Q: What surface of the target does this minibinder cover?

A: It covers strands and an adjoining loop of a CdiI immunity protein domain-containing protein from Actinomycetes. Two binder helices lie across hydrophobic side chains, acidic residues and exposed backbone. All structures and binding effects here are computed estimates that await experimental confirmation.

Q: The target sequence is: MSYDISLWMKVDTGGPEPVEIELADIGNYTSNVGRMWVDALGHRLADLKDRTARDCIDALTRAVAAMESDPAKYEAMNPPNGWGDYDGALNYLRRLRDACLAHPNATVHISH

The starting binder is: KSLKENIRIFILVVGYLIPIINAPAEDKEAKAELIQTYITAVPALIKNIIKAYKKENGLPDDDDQ

How are variants judged?

A: Each is compared with its parent, the best design so far, and replaces it only if predicted to bind better. Substituted residues are the binder's, and the residues they touch are the target's.

Q: Tyr38 rests on target Val11 and hydrogen-bonds to Asp12's backbone, while Asn48 bonds to Glu22's backbone. Is Tyr38→Val with Asn48→Lys a downgrade?

A: Yes, a large predicted downgrade. No reliable pose emerges, perhaps because both backbone bonds are disrupted together.

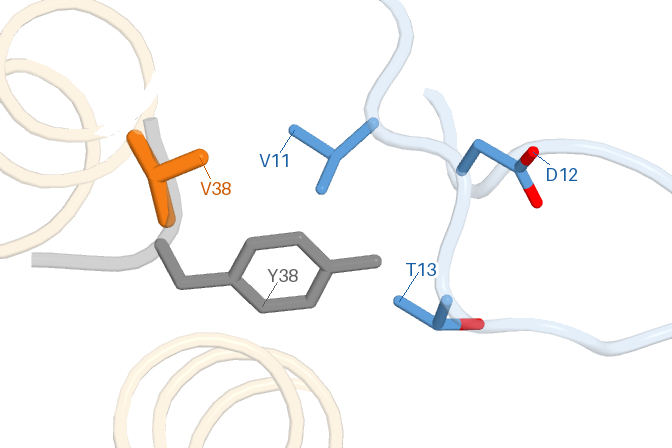
Tyr38→Val near target Val11, Asp12 and Thr13, with the old side chain gray, the new one orange and target residues blue. Only one of the repeated predictions is pictured each time, with dashes for its possible hydrogen bonds; some don't hold up in repeat predictions, and the text doesn't count them.

Q: I only have budget for improvements. Ile9 touches target Val19, and Ala30 has no steady contact. Does Ile9→Lys with Ala30→Glu qualify?

A: It qualifies; predicted binding rises sharply, and this becomes the parent. Lys9 keeps Val19 and hydrogen-bonds to Glu20's backbone, while binder Thr40 and Ala41 gain target Met9. Glu30 finds no lasting partner, so lysine's reach and polar tip may explain the gain, though neither substitution is isolated.

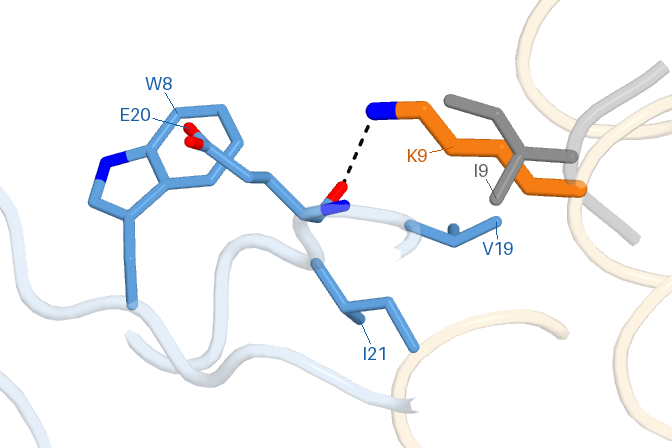
Ile9→Lys near target Val19 and Glu20.

Q: Ala41 now touches target Met9, and Leu45 touches Ile21. With Ala41→Leu and Leu45→Asp, is binding predicted to drop?

A: Yes, steeply, with no dependable pose. Leucine may crowd the interface, while aspartate would press a charge against a hydrophobic surface.

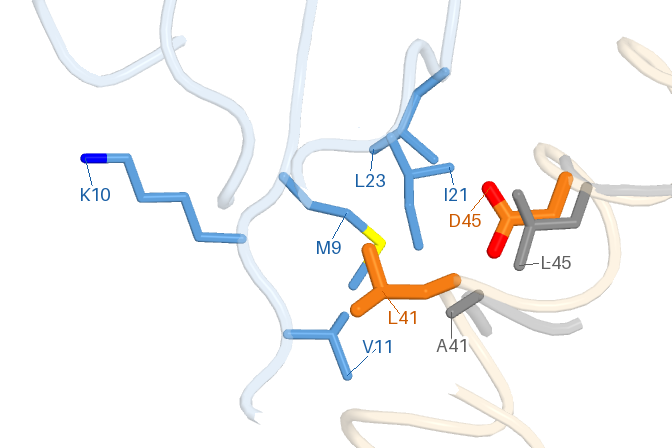
Ala41→Leu and Leu45→Asp laid onto the parent's pose, near target Met9 and Ile21.

Q: Lys9 engages target Val19 and Glu20, and Tyr16 covers the loop of Asp12, Thr13 and Gly14. Should Lys9→Ile with Tyr16→Ala count as a downgrade?

A: Yes, a large one is predicted. Ile9 keeps only Val19, Ala16 keeps only Thr13, and binder Tyr38 stops packing against Asp12. Losing the Glu20 backbone bond plausibly contributes.

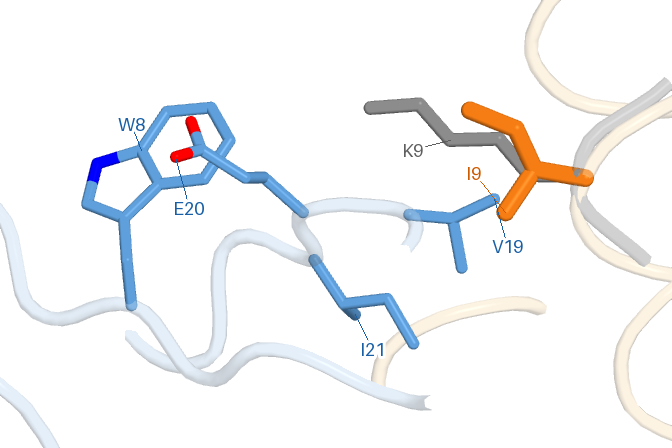
Lys9→Ile beside target Val19 and Glu20.

Q: Leu12 touches target Thr13, in the loop Tyr16 covers. Does Leu12→Pro with Tyr16→Phe merit my budget?

A: It doesn't; modelled binding falls sharply. Both positions keep their contacts, although binder Tyr38 loses its Asp12 packing. Proline may distort the first helix, since it cannot donate a backbone hydrogen bond.

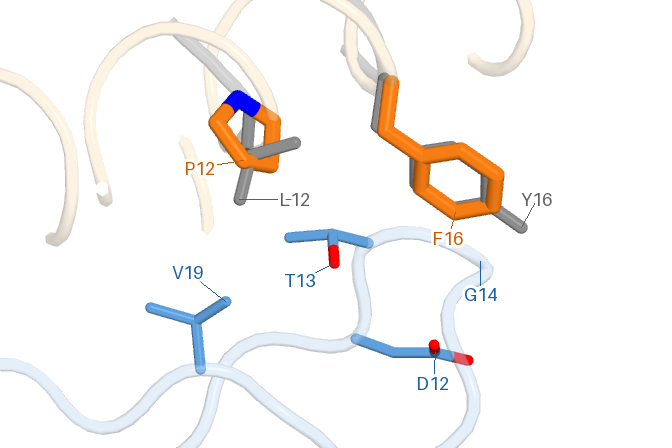
Leu12→Pro and Tyr16→Phe near target Asp12, Thr13 and Gly14.

Q: Ala44 grazes target Ile21, Glu22 and Leu23. Assume Ala44→Tyr, plus Leu12→Phe at the Thr13 contact. Is binding expected to drop?

A: Yes, a large drop is predicted. Tyr44 reaches Leu23 and His103, Phe12 shifts to Val19, and binder Lys51 gains a salt bridge to Glu22. But binder Tyr16 loses Asp12 and Thr40 loses Met9, suggesting that the added bulk disturbs the fit elsewhere.

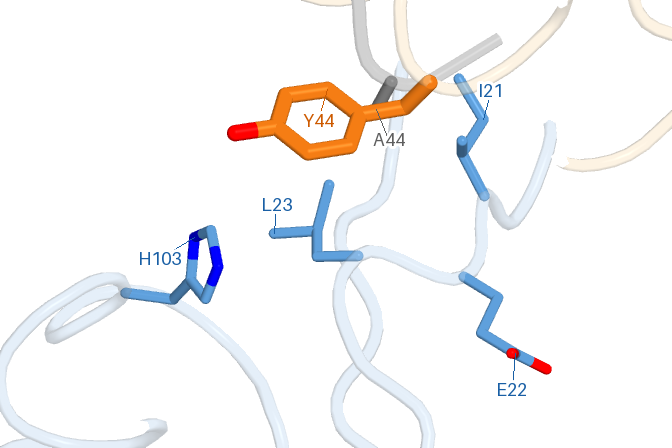
Ala44→Tyr near target Leu23 and His103.

Q: Val13 brushes target Val11, Thr13 and Ile21. Is Val13→Thr, with Tyr16→Lys over the loop, a step down?

A: Yes, a long step down in predicted binding. The threonine makes only glancing contacts, Lys16 keeps just target Thr13, and binder Tyr38 loses its Asp12 packing. A hydroxyl at position 13 may suit its largely hydrophobic surroundings poorly.

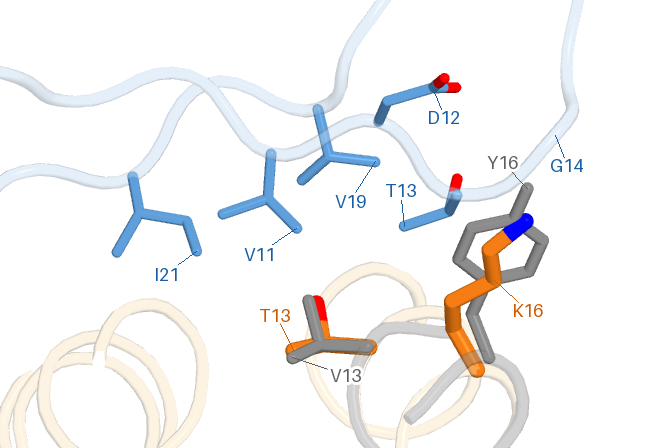
Val13→Thr and Tyr16→Lys near target Val11, Thr13 and Ile21.

Q: Is Lys9→Ile, at target Val19 and Glu20, worth funding alongside Tyr16→His at the loop?

A: It isn't; computed binding is far weaker. Ile9 retains Val19, and His16 touches only Thr13. Binder Val13 gains Val11, but Tyr38 and Thr40 lose their packing against target Asp12 and Met9. The missing Glu20 bond is again a suspect.

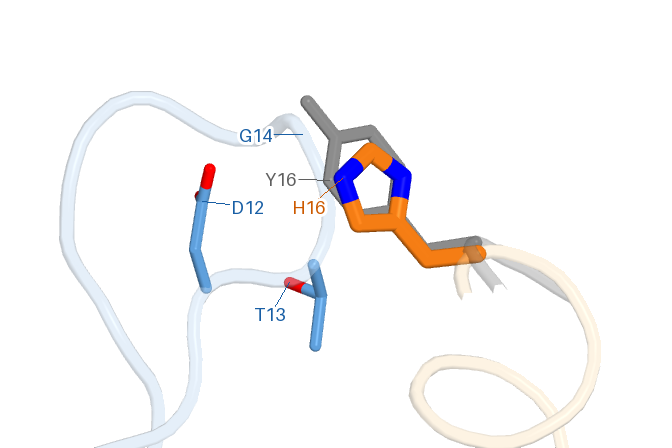
Tyr16→His beside target Asp12, Thr13 and Gly14.

Q: Tyr38 engages target Val11 and Asp12, and Ala41 meets Met9. Given Tyr38→His and Ala41→Gly, does predicted binding drop?

A: Yes, it is predicted to drop. His38 keeps Val11 and the backbone bond but loses the Asp12 packing, and Gly41 only skims Met9 and Ile21. Binder Val13 gains Val11 and Val19, while Thr40 loses Met9. The smaller ring may fill tyrosine's place less well.

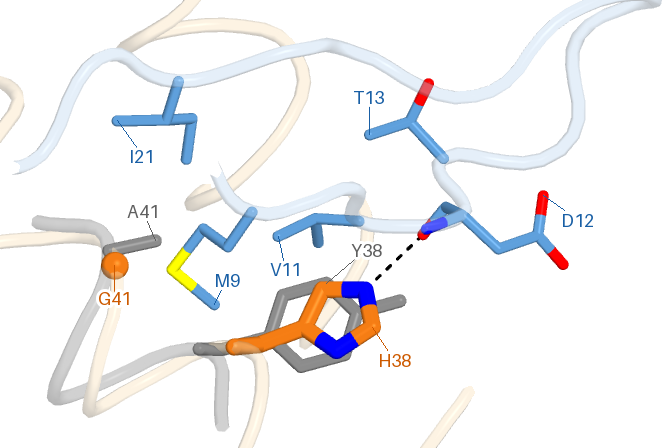
Tyr38→His and Ala41→Gly near target Met9, Val11 and Asp12.

Q: Leu12 leans on target Thr13, and Val13 lightly meets Val11, Thr13 and Ile21. Would Leu12→Gln with Val13→Thr be a downgrade?

A: Yes, a severe one in the predictions, with no convincing pose. Two polar replacements probably erode the first helix's hydrophobic face.

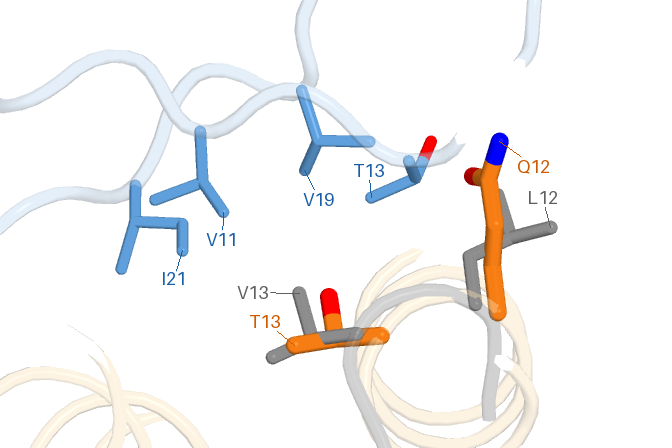
Leu12→Gln and Val13→Thr laid onto the parent's pose, near target Val11, Thr13 and Val19.

Q: Tyr16 covers the target loop, and Tyr38 holds Val11 and Asp12. Does Tyr16→Asn with Tyr38→Ser qualify for my budget?

A: It doesn't; predicted binding goes down. Asn16 touches Thr13, and Ser38 hardly reaches Val11. Binder Val13 gains Val11 and Val19, but Leu12 loses Thr13 and Thr40 loses Met9. Serine seems too short to replace Tyr38's packing and backbone bond.

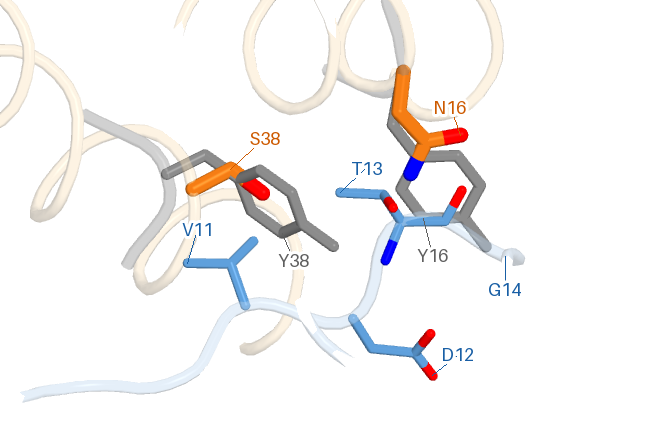
Tyr16→Asn and Tyr38→Ser near target Val11, Asp12 and Thr13.

Q: Assume Tyr16→Ser at that same loop and Ala41→Gly at target Met9. Is binding predicted to drop?

A: No, it's predicted to rise, and this becomes the parent. Ser16 touches Thr13, and Gly41 skims Met9 and Ile21. Binder Val13 gains Val19 and Leu34 gains Asp12. Meanwhile binder Leu12 leaves Thr13, Tyr38 loses its Asp12 packing, and Lys51 loses its salt bridge to Asp25. The two smaller residues may let the helices settle differently, but neither earns the credit alone.

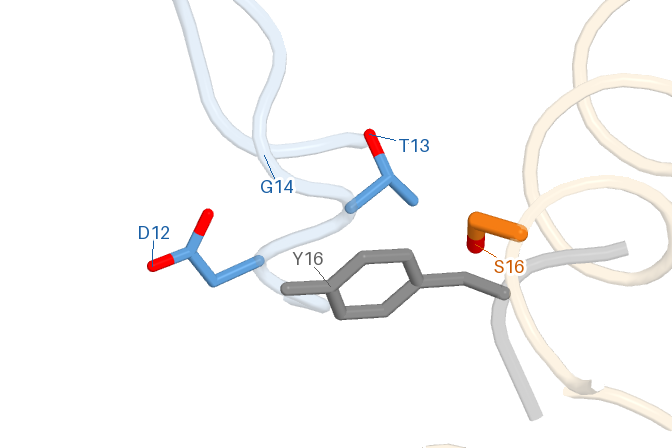
Tyr16→Ser beside target Asp12, Thr13 and Gly14.

Q: Asn48 bonds to target Glu22's backbone, and Lys51 now just grazes Asp25. Is Asn48→Lys with Lys51→His a downgrade from this parent?

A: Yes, a large predicted downgrade. Lys48 packs against Glu22 and forms a salt bridge with it, while His51 has no stable partner. Binder Leu12, Val13 and Tyr38 gain packing, and Leu34 loses Asp12. A charge pair may be a poor trade for a directional backbone bond.

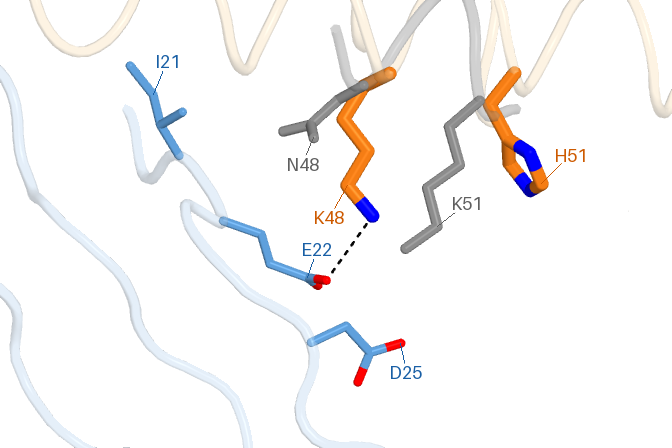
Asn48→Lys and Lys51→His near target Glu22 and Asp25.

Q: Ser16 touches target Thr13. Should I spend on Ser16→His, with Asn48→Met at the Glu22 backbone bond?

A: No; modelled binding falls steeply. His16 packs against Thr13 and bonds to the backbone of Thr13 and Gly14, but Met48 only brushes Glu22, and binder Leu34 loses Asp12. Methionine's inability to replace asparagine's hydrogen bond probably matters.

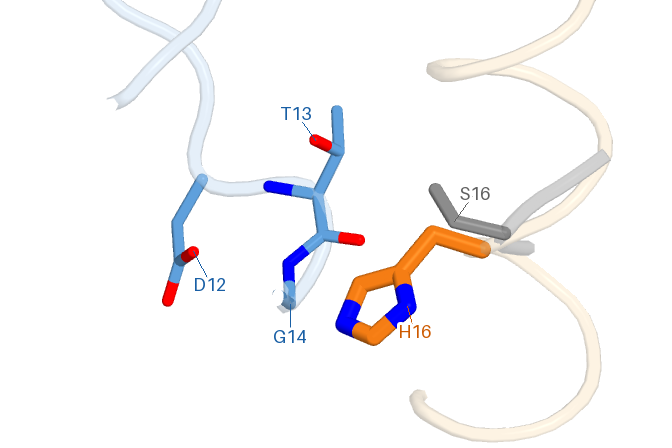
Ser16→His near target Asp12, Thr13 and Gly14.

Q: Leu12 now rests on target Val19, and Gly41 lies close to Met9 and Ile21. Would Leu12→Lys with Gly41→Glu lower predicted binding?

A: Yes, a large fall is expected, and the pose becomes uncertain. Both substitutions put charges against hydrophobic side chains, where shedding water is likely to be costly.

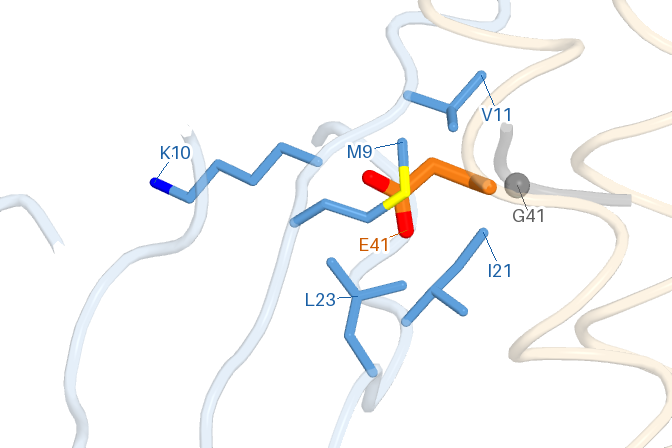
Gly41→Glu laid onto the parent's pose, near target Met9, Val11 and Ile21.

Q: Ser16 meets target Thr13, and Thr40 meets Met9. Should Ser16→His with Thr40→Ile be considered a downgrade?

A: Yes, a predicted downgrade. Both keep their partners, His16 adds a bond to Thr13's backbone, and binder Lys51 regains its Asp25 salt bridge. Binder Leu34 loses Asp12, but otherwise the contacts don't explain the decline.

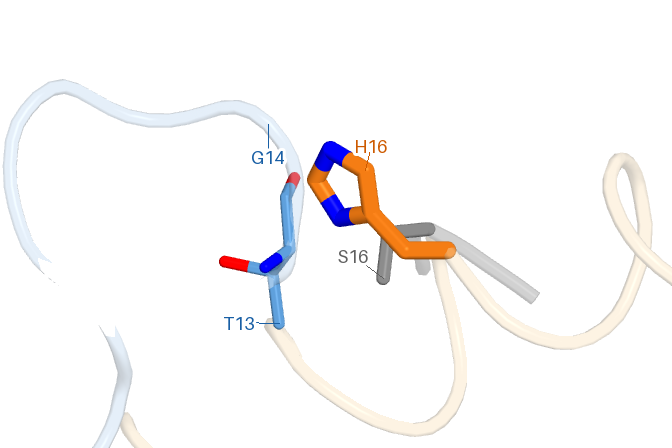
Ser16→His beside target Thr13 and Gly14.

Q: Leu12 sits against target Val19, and Leu34 against Asp12. Does Leu12→Phe with Leu34→Gly make my budget?

A: It doesn't; computed binding weakens. Phe12 touches Thr13 and Val19, and binder Ile20 gains Thr13. However, Gly34 has no steady contact, and binder Tyr38 loses its bond to Asp12's backbone, which may loosen the hold on the loop.

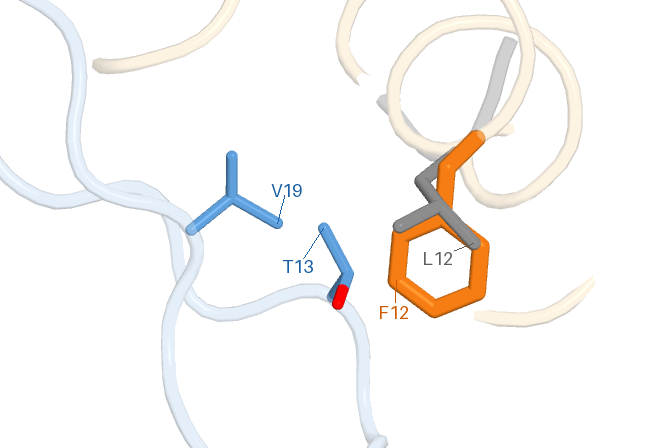
Leu12→Phe near target Thr13 and Val19.

Q: Thr37 skims target Met9, Lys10 and Val11. Assume Thr37→Gly, with Leu34→Phe at Asp12. Is a drop predicted?

A: Yes, a steep one. Phe34 keeps Asp12, and Gly37 still grazes Met9 and Val11, so the contacts explain little. Glycine here may destabilize the second helix.

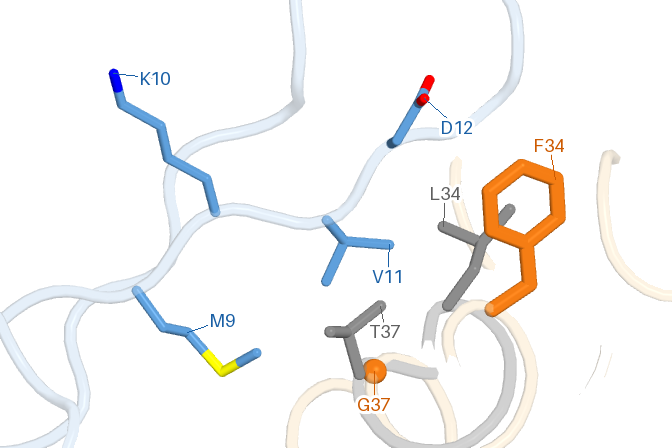
Leu34→Phe and Thr37→Gly near target Met9, Val11 and Asp12.

Q: Lys9 holds target Val19 and Glu20's backbone, and Tyr38 holds Val11 and Asp12's backbone. Is Lys9→Arg with Tyr38→Phe a downgrade?

A: Yes, a major one by prediction. Arg9 preserves lysine's contacts, but Phe38 has no lasting contact and binder Leu34 loses Asp12. Binder Lys1 gains Trp8, while Val13 and Thr37 gain target Val11. Tyrosine's hydroxyl may help hold its ring in place, though arginine could share the blame.

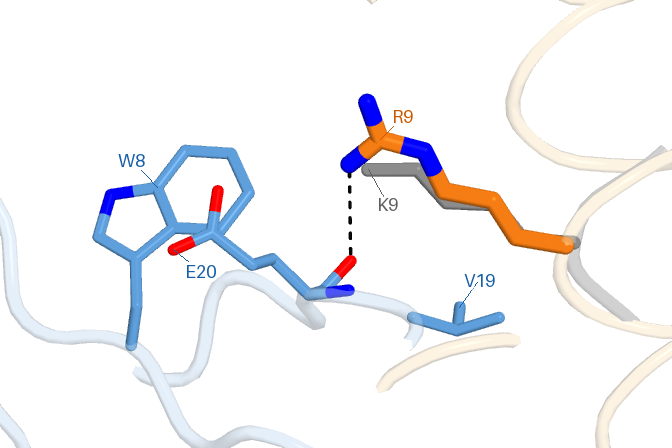
Lys9→Arg near target Trp8, Val19 and Glu20.

Q: Which design comes out best?

A: The one carrying Ile9→Lys, Tyr16→Ser, Ala30→Glu and Ala41→Gly. It is predicted to bind far better than the start, with a confidently modelled interface. Its sequence is: KSLKENIRKFILVVGSLIPIINAPAEDKEEKAELIQTYITGVPALIKNIIKAYKKENGLPDDDDQ

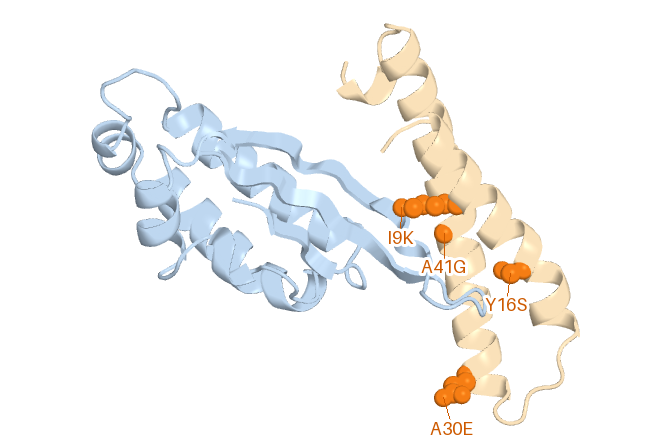
The whole final complex, with the target pale blue, the binder pale orange and side chains that differ from the start as orange spheres.

Q: What does this target want from a binder?

A: The predictions favor hydrogen bonds to the target's backbone, surrounded by modest hydrophobic packing. Binder Lys9 offers a long chain for Val19 and a donor for Glu20, Tyr38 a ring for Val11 and a hydroxyl for Asp12, and Asn48 a short amide for Glu22. Around them, binder Leu12 and Val13 cover Val19, Leu45 covers Ile21, Leu34 meets Asp12, and Thr40 meets Met9. Small residues at binder positions 16 and 41 are favored as a serine and glycine pair, although other variants that shrink either position fare worse.

The predictions discourage replacing Tyr38 or Asn48, putting polar or charged residues at 12, 13 or 45, adding bulk at 12, 41 or 44, and placing proline in the first helix. Extra contacts alone do not ensure better predicted binding, and because the substitutions come in pairs, each single-position preference remains an inference.